# Antibody variants against a Streptomyces STAS domain

The target is a STAS domain-containing protein from Streptomyces, and the sequence shown may be just one domain of it. The antibody's site is mostly helical, with contributions from a strand and nearby loops, and mixes hydrophobic side chains with polar and charged ones.

Target sequence: MAEERMTDREQVGNLGKLTVVAAATDGIRVLSPAGEIDYTNAETLRQALDVTGITRPRIVVDLRQVTFMDSTGVNILIAAYQAVTAAEGWIRLAAPTQAVLRVLQLVGIDSFIACRPTLREALTP

Starting antibody Fv: VH: QVQLQESGAGLVKPSETLSLTCGVAGGSISYHFLSWIRQPPGKGLEWIGEIKVSGVIRYNPSLKSRVTISVDTSKSQFSLKLSSVTAADTAVYYCARSTDDDDHRTLIAYWGQGTLVTVSS VL: DIQMTQSPSILSASVGDRVTITCRASQSELSSYAWYQQKPGKAPTLVIYDSTKLASGVPSRFSGTESGTEFTLTISSLQPDDFATYYCQQRSLTTLTFGQGTKLEIK

Co-folded model of the target and the binder:
């Protein structure tokens, strides 16, 4: 992480088997959920993705520590994409596990949200 | 500059398989959608399908039973096979690649010049 | 249901006219929309992306709008170089669809 100049990491959510940590670099908000995303805890991720009042939001969701994602998690990513796009920003995904990547591809999320194998690649313009 | 070039036989007999290859030069194909689009003479554009190097493949539902799209990363090429062709498959076939802009990642930005394939006895 | 209805099929106009081409999509779904210009014997070129944004190098007389399921391409002052066929395009999660096209003929 030395080459990624980030702010102090802050836990912004903790519910059930899910924690969410937030940081920033070069005006990009980096959200790092860890654990399992399902209907019981997905509201925590939704709140962390809230861009109300943010001009041209730029978000990377680092999925490397997400071991499971159901349709509720997918729908939250879709809603975040719509909100960020309406605010003239962007959202990208980084480093999904193979299981999560398969879910994203089956739904077709990669048609709208860039999905890169590493955080560095997702942060690169 | 990204450049795409279609190649393959321009004449195919009915009931046989149409086969085309697109070479991509001057840019990466690693994260892009690689697409085939066709246009019958004097008619509109029809999306055939797309592929990503990652293995994601999507087809136009009306053609899905007859279409195979594949990619060869070592040659920077992707290919189209359309089986059981009829005269209705006569068209200009375009290959295309999506933009480098991650914020608009499905946007088709680079097109080949197109190649006419005629299905005739 | 993912369908695009593009109108008119043929549009005749004079240099300097304001012209509008319309596409309607089936009911609201997560989708993005683009407009392409195609001149005879050439591949299509991008004009508008994300419903309203100009592609690089496209003159400012081109604009796009979105209202519900209706998407428009407008040329505010038609130039001779604008004679072409125009296609709208919808991208859904798993499919891509073109409208049937509008041939813009300059009188």
């Amino acid at each position: 992480m030395a080459e990624e100049r980030m702010t102090d990491r802050e836990q912004v959510g903790n519910l059930g088997k899910l924690t969410v940590v937030a940081a920033a670099t070069d005006g990009i908000r980096v959200l790092s959920p860890a654990g399992e995303i399902d209907y019981t805890n997905a509201e925590t991720l939704r709140q962390a993705l809230d861009v109300t009042g943010i001009t041209r939001p730029r978000i990377v969701v680092d999925l490397r520590q997400v071991t499971f994602m159901d349709s509720t998690g997918v729908n939250i990513l879709i809603a975040a994409y719509q909100a960020v796009t309406a605010a003239e920003g962007w959202i990208r995904l980084a480093a999904p596990t193979q299981a999560v990547l398969r879910v994203l591809q089956l739904v077709g999320i990669d048609s709208f949200i860039a999905c890169r194998p590493t955080l560095r690649e997702a942060l690169t313009p | 500059q990204v450049q795409l070039q279609e190649s393959g036989a321009g004449l195919v007999k009915p009931s046989e398989t149409l086969s085309l290859t697109c070479g991509v030069a001057g840019g990466s194909i690693s994260y892009h959608f690689l697409s085939w689009i066709r246009q019958p003479p004097g008619k509109g554009l029809e999306w055939i399908g797309e592929i990503k190097v990652s293995g994601v493949i999507r087809y136009n539902p009306s053609l899905k039973s007859r279409v195979t799209i594949s990619v060869d990363t070592s040659k920077s090429q992707f290919s189209l096979k359309l089986s059981s062709v009829t005269a209705a498959d006569t068209a200009v076939y375009y290959c295309a690649r999506s933009t480098d802009d991650d914020d608009h990642r499905t946007l088709i930005a680079y097109w080949g010049q197109g190649t006419l394939v005629t299905v005739s006895s | 249901d993912i369908q695009m209805t593009q109108s008119p099929s043929i549009l005749s106009a004079s240099v300097g006219d304001r012209v509008t081409i319309t596409c309607r999509a089936s009911q609201s779904e997560l989708s993005s929309y683009a407009w392409y210009q195609q001149k005879p014997g050439k591949a299509p070129t991008l004009v508008i992306y994300d419903s309203t944004k100009l592609a690089s190098g496209v003159p400012s007389r081109f604009s796009g709008t979105e209202s519900g399921t209706e998407f428009t391409l407008t040329i505010s002052s038609l130039q001779p170089d604008d004679f072409a066929t125009y296609y709208c395009q919808q991208r859904s999660l798993t499919t891509l669809t073109f409208g049937q096209g509008t041939k813009l003929e300059i009188k």

HC and LC mark the binder's heavy and light chains, and numbering runs sequentially along each chain, not by an antibody scheme. Every structure and change in binding described here is computed rather than measured. Each candidate is built from, and compared with, the best design so far, called the working design.

## CDR-L1 and CDR-H3 around target F112

How does predicted affinity change with LC L30F?

It falls, and the starting design is kept. LC L30, in CDR-L1, rests against target I78, Y81, Q82 and F112, a largely hydrophobic helical surface. Phenylalanine is also hydrophobic, but its ring is larger and more rigid. The candidate cannot be placed reliably on the target, so a poor steric fit is only an inference.

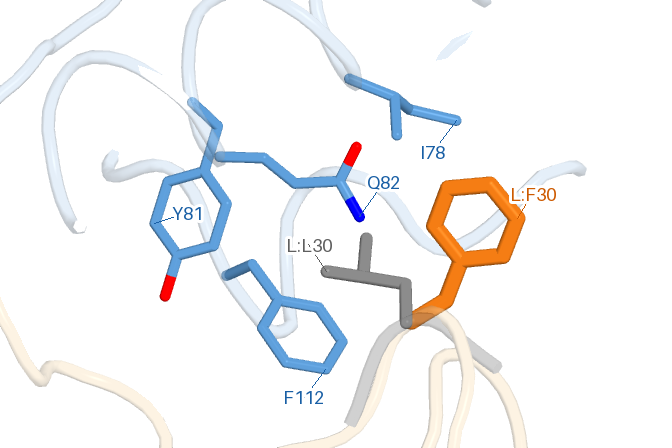
LC L30F overlaid on the earlier pose, with the old side chain in gray, the new one in orange, and target I78, Y81, Q82 and F112 in blue. Throughout, dashed lines are the polar contacts of just the one model drawn; the text follows the consensus of the predictions, so the two can differ.

Is it true, as a colleague thinks, that HC R105P weakens predicted binding?

No, predicted binding is far stronger, and this candidate becomes the working design. In CDR-H3, HC R105 hydrogen-bonds to the backbone of target D110 and I113 and lies against F112, I113 and A114, but it also brings a positive charge close to target R116. Proline gives up the hydrogen bonds and fits against target S111, F112, I113 and A114, while LC R91 gains a hydrogen bond to target S111. Relief of charge repulsion, perhaps helped by a stiffer loop, plausibly outweighs the lost bonds.

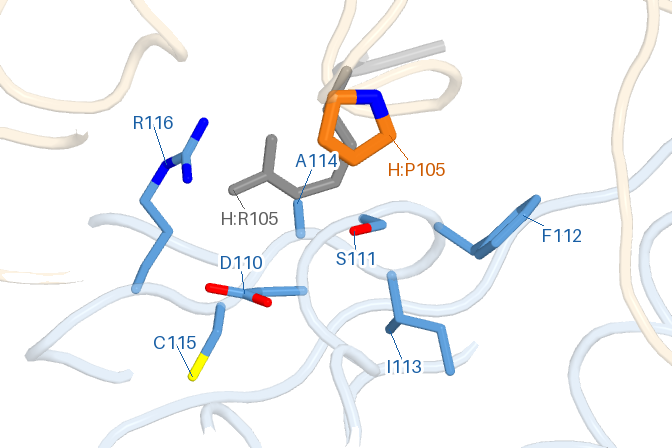
HC R105P beside the target stretch from D110 to R116.

## CDR-L3 near target V107 and G108

How does modelled binding shift, if at all, with LC T94L?

It shifts upward, and the replacement is carried forward. LC T94 only grazes target L106, V107 and G108, whereas leucine settles against V107. A longer, nonpolar side chain probably suits this hydrophobic spot better than a short, polar one. The gain comes even though HC F33 loses its contact with target S111.

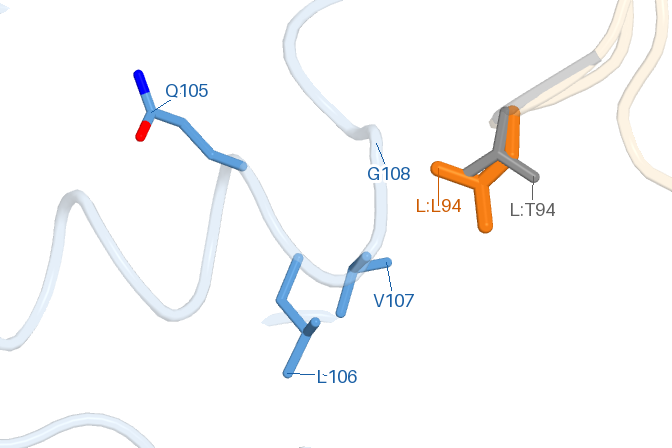
LC T94L with target Q105, L106, V107 and G108.

What happens to predicted affinity with LC L93Y?

It drops steeply, so leucine stays. LC L93 nestles against target V107, G108 and F112, and its backbone hydrogen-bonds to target S111. The tyrosine candidate has no dependable bound structure. Its bulky ring may not fit the space that leucine fills, and could displace the backbone bond too.

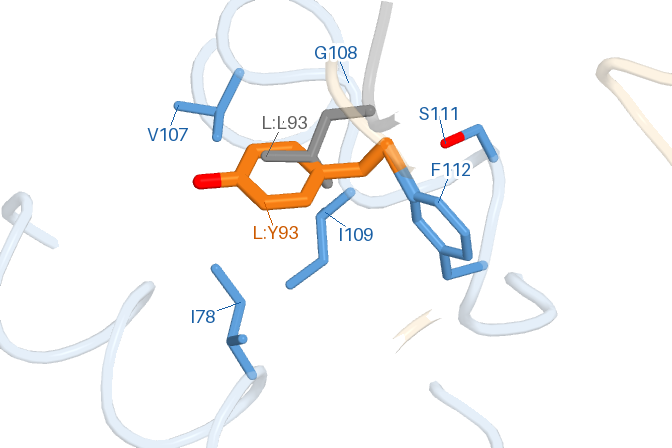
LC L93Y among target I78, V107, G108, I109, S111 and F112.

## CDR-H2 facing target Q105 and D110

A colleague expects HC R58V to bind more poorly than the working design. Does the prediction agree?

Yes, predicted binding is far poorer, and the candidate is set aside. HC R58 forms a salt bridge with target D110 and hydrogen-bonds to target S111 and the backbone of Q105. Valine is short and nonpolar, so it presumably supplies none of this, although its placement is too uncertain to inspect.

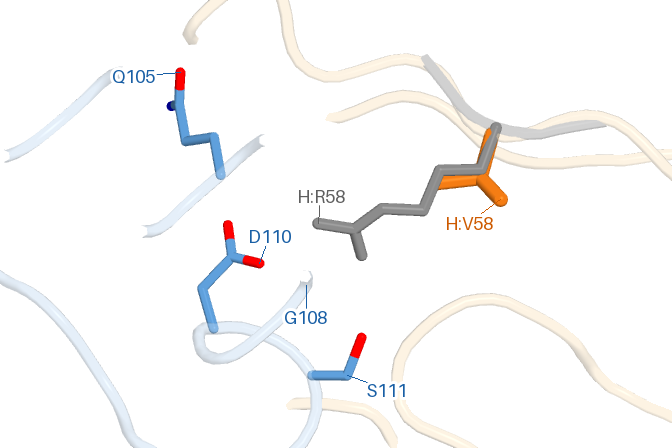
HC R58V overlaid on the earlier pose, with target Q105, G108, D110 and S111.

Does HC R58K move predicted binding, and if so, which way?

It moves sharply downward, and arginine is retained. Lysine keeps the positive charge that could pair with target D110, yet no trustworthy complex emerges. Charge alone therefore seems insufficient. Arginine's flat guanidinium group donates hydrogen bonds in several directions, and lysine's compact amine probably cannot span target Q105, D110 and S111 in the same way.

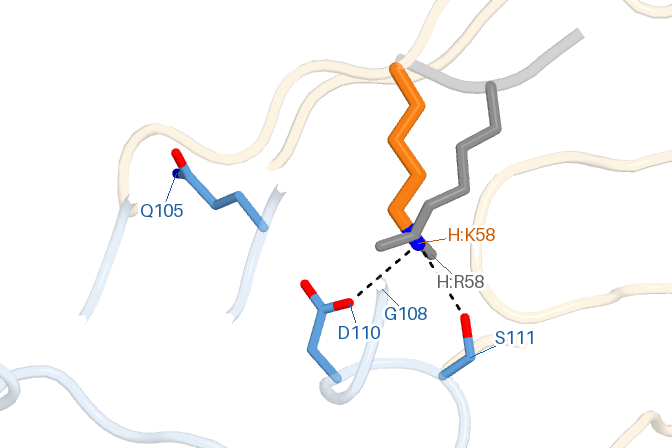
HC R58K near target Q105, G108, D110 and S111.

What change in predicted affinity results from HC R58L?

It falls a long way, leaving the working design unchanged. Leucine can mimic part of arginine's hydrocarbon stem but has no polar tip for target Q105, D110 or S111. The bound arrangement is unresolved, but the result suggests that hydrophobic bulk cannot stand in for those bonds.

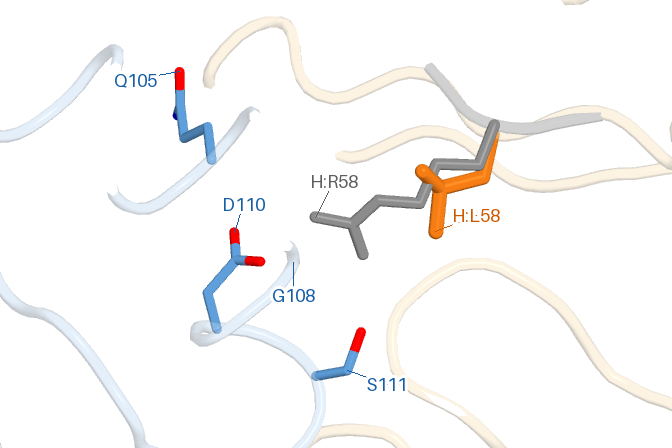
HC R58L laid onto the earlier pose, beside target Q105, G108, D110 and S111.

Is it fair to expect poorer binding from HC S54D?

Yes, modelled binding is much poorer, so serine remains. The hydroxyl of HC S54 hydrogen-bonds to target Q105. Aspartate's side chain cannot donate such a bond, and it adds negative charge to a loop that faces target D110. Either effect could matter, and without a reliable structure they cannot be separated.

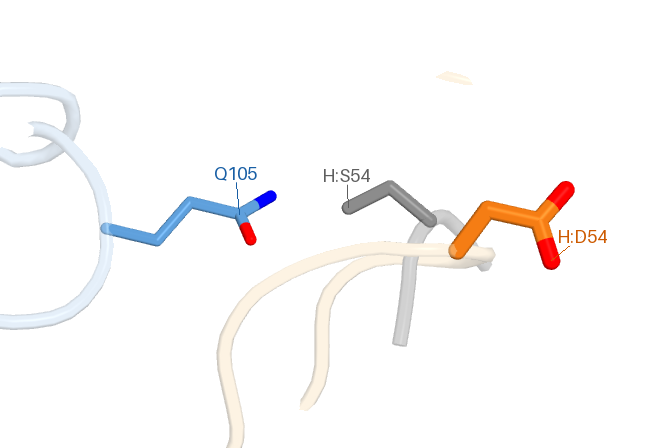
HC S54D overlaid on the earlier pose, next to target Q105.

How, if at all, does predicted binding shift with HC V56T?

It shifts upward, and the replacement joins the working design. HC V56 simply leans on target Q105. Threonine has nearly the same shape but trades a methyl for a hydroxyl, and it hydrogen-bonds to target Q105 and D110. HC S54 also gains a backbone hydrogen bond with target Q105. The benefit likely comes from matching a polar surface without adding bulk.

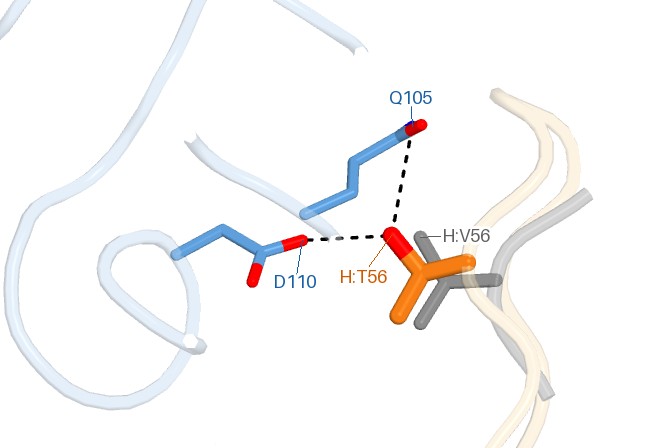
HC V56T with target Q105 and D110.

## CDR-L1 beside target Y81 and F112

How does predicted affinity respond to LC S32I?

It holds about steady, and the replacement is not adopted. LC S32 lies at the fringe of target F112, while isoleucine makes fuller contact with it. That hydrophobic pairing looks suitable, and the contacts do not explain why it brings no clear gain.

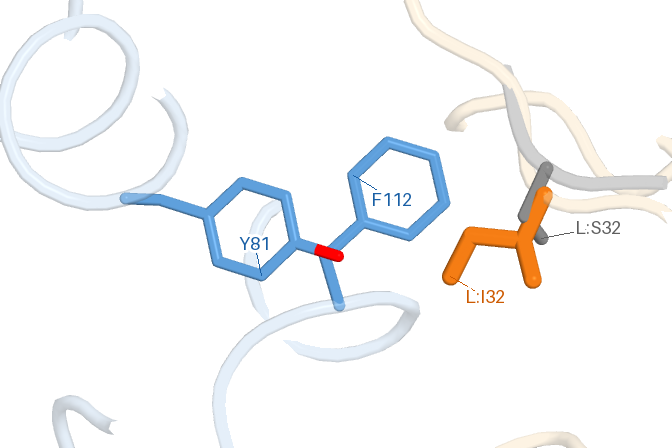
LC S32I beside target Y81 and F112.

Does LC L30A weaken modelled binding, as a colleague suspects?

Yes, it is predicted to weaken it greatly, so leucine is kept. In the working design, LC L30 contacts target Y81, Q82 and F112, whereas alanine only brushes F112. HC P105 picks up contact with target I113, which evidently does not compensate. Together with the phenylalanine result, this suggests that the position needs a side chain of about leucine's size and shape.

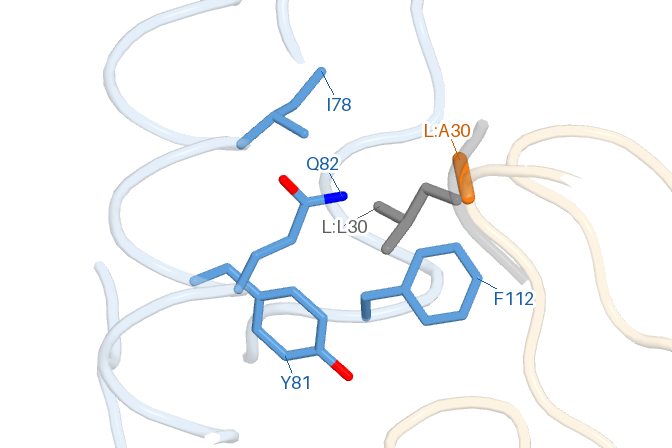
LC L30A with target I78, Y81, Q82 and F112.

## CDR-H2, CDR-L3 and CDR-H1 along target Q105 to E121

Which way, if either, does HC R58Q shift predicted binding?

It shifts far downward, and arginine again stays. Glutamine can form hydrogen bonds, but it is shorter and neutral, so it cannot make the salt bridge to target D110 and may not reach Q105 and S111. No convincing pose is found. The replacements here together imply that reach, charge and hydrogen-bond geometry are needed in combination.

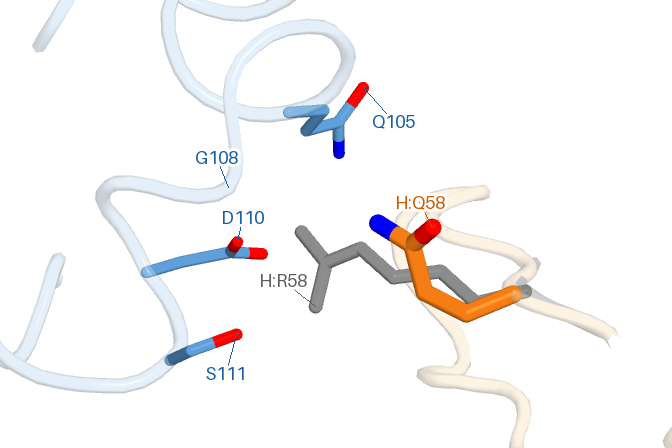
HC R58Q superimposed on the earlier pose, with target Q105, G108, D110 and S111.

What does LC L94R do to predicted affinity?

It leaves it roughly unchanged, and the working design keeps leucine. Like leucine, arginine at this CDR-L3 position lies against target V107, and it adds a hydrogen bond to the backbone of target L106. The shared contact with V107 may be what counts, with the new bond offset by the cost of drawing a flexible, charged group out of water.

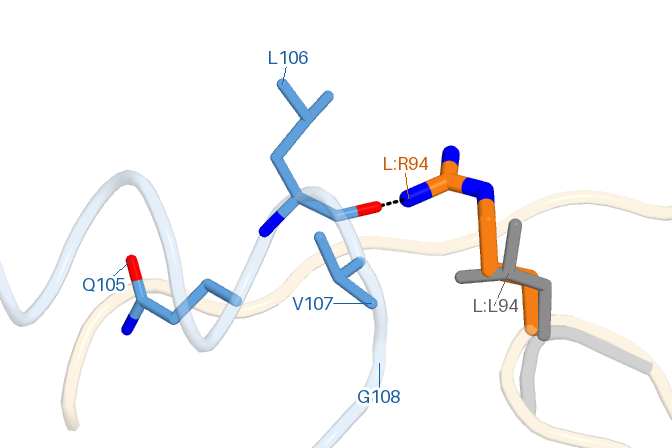
LC L94R near target Q105, L106, V107 and G108.

Is it true that HC Y31N is predicted to bind more poorly than the working design?

Yes, predicted binding is far weaker, and tyrosine is retained. HC Y31, in CDR-H1, lies across target R116, P117 and E121 and hydrogen-bonds to E121. Asparagine is polar but lacks the ring's broad surface and reach. Loss of those contacts is a likely cause, though this candidate's position on the target is uncertain.

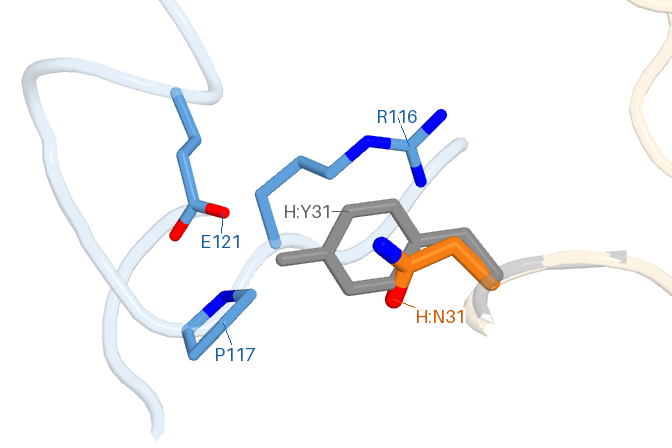
HC Y31N overlaid on the earlier pose, with target R116, P117 and E121.

## The whole interface

The best design of the series is HC V56T + HC R105P + LC T94L. It is predicted to bind far better than the start, and its interface is modelled with confidence.

Final sequences: VH: QVQLQESGAGLVKPSETLSLTCGVAGGSISYHFLSWIRQPPGKGLEWIGEIKVSGTIRYNPSLKSRVTISVDTSKSQFSLKLSSVTAADTAVYYCARSTDDDDHPTLIAYWGQGTLVTVSS VL: DIQMTQSPSILSASVGDRVTITCRASQSELSSYAWYQQKPGKAPTLVIYDSTKLASGVPSRFSGTESGTEFTLTISSLQPDDFATYYCQQRSLLTLTFGQGTKLEIK

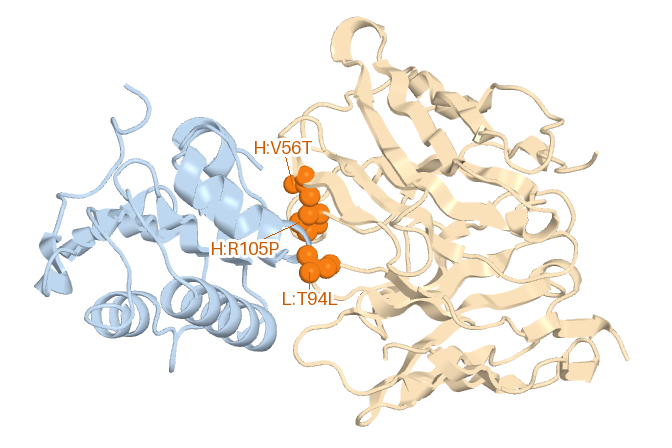
The final complex, with the target in pale blue, the binder in pale orange, and the side chains from HC V56T + HC R105P + LC T94L as orange spheres.

At the polar patch of target Q105, D110 and S111, the predictions favor arginine at HC 58, supported by small hydroxyl side chains at HC 54 and HC 56. Around target F112, they favor compact, uncharged proline at HC 105 and leucines at LC 30 and LC 93. LC 94 does best with a side chain long enough to reach target V107, and HC 31 with tyrosine across target R116, P117 and E121. HC D102 and HC D103 form modelled salt bridges with target R116 and R92, respectively, though no candidate tests them.

The predictions argue against aromatic rings at LC 30 or LC 93, much smaller side chains at LC 30 or HC 31, an acid at HC 54, and arginine at HC 105 beside target R116. They also favor leaving HC R58 intact, since even lysine does not stand in for it.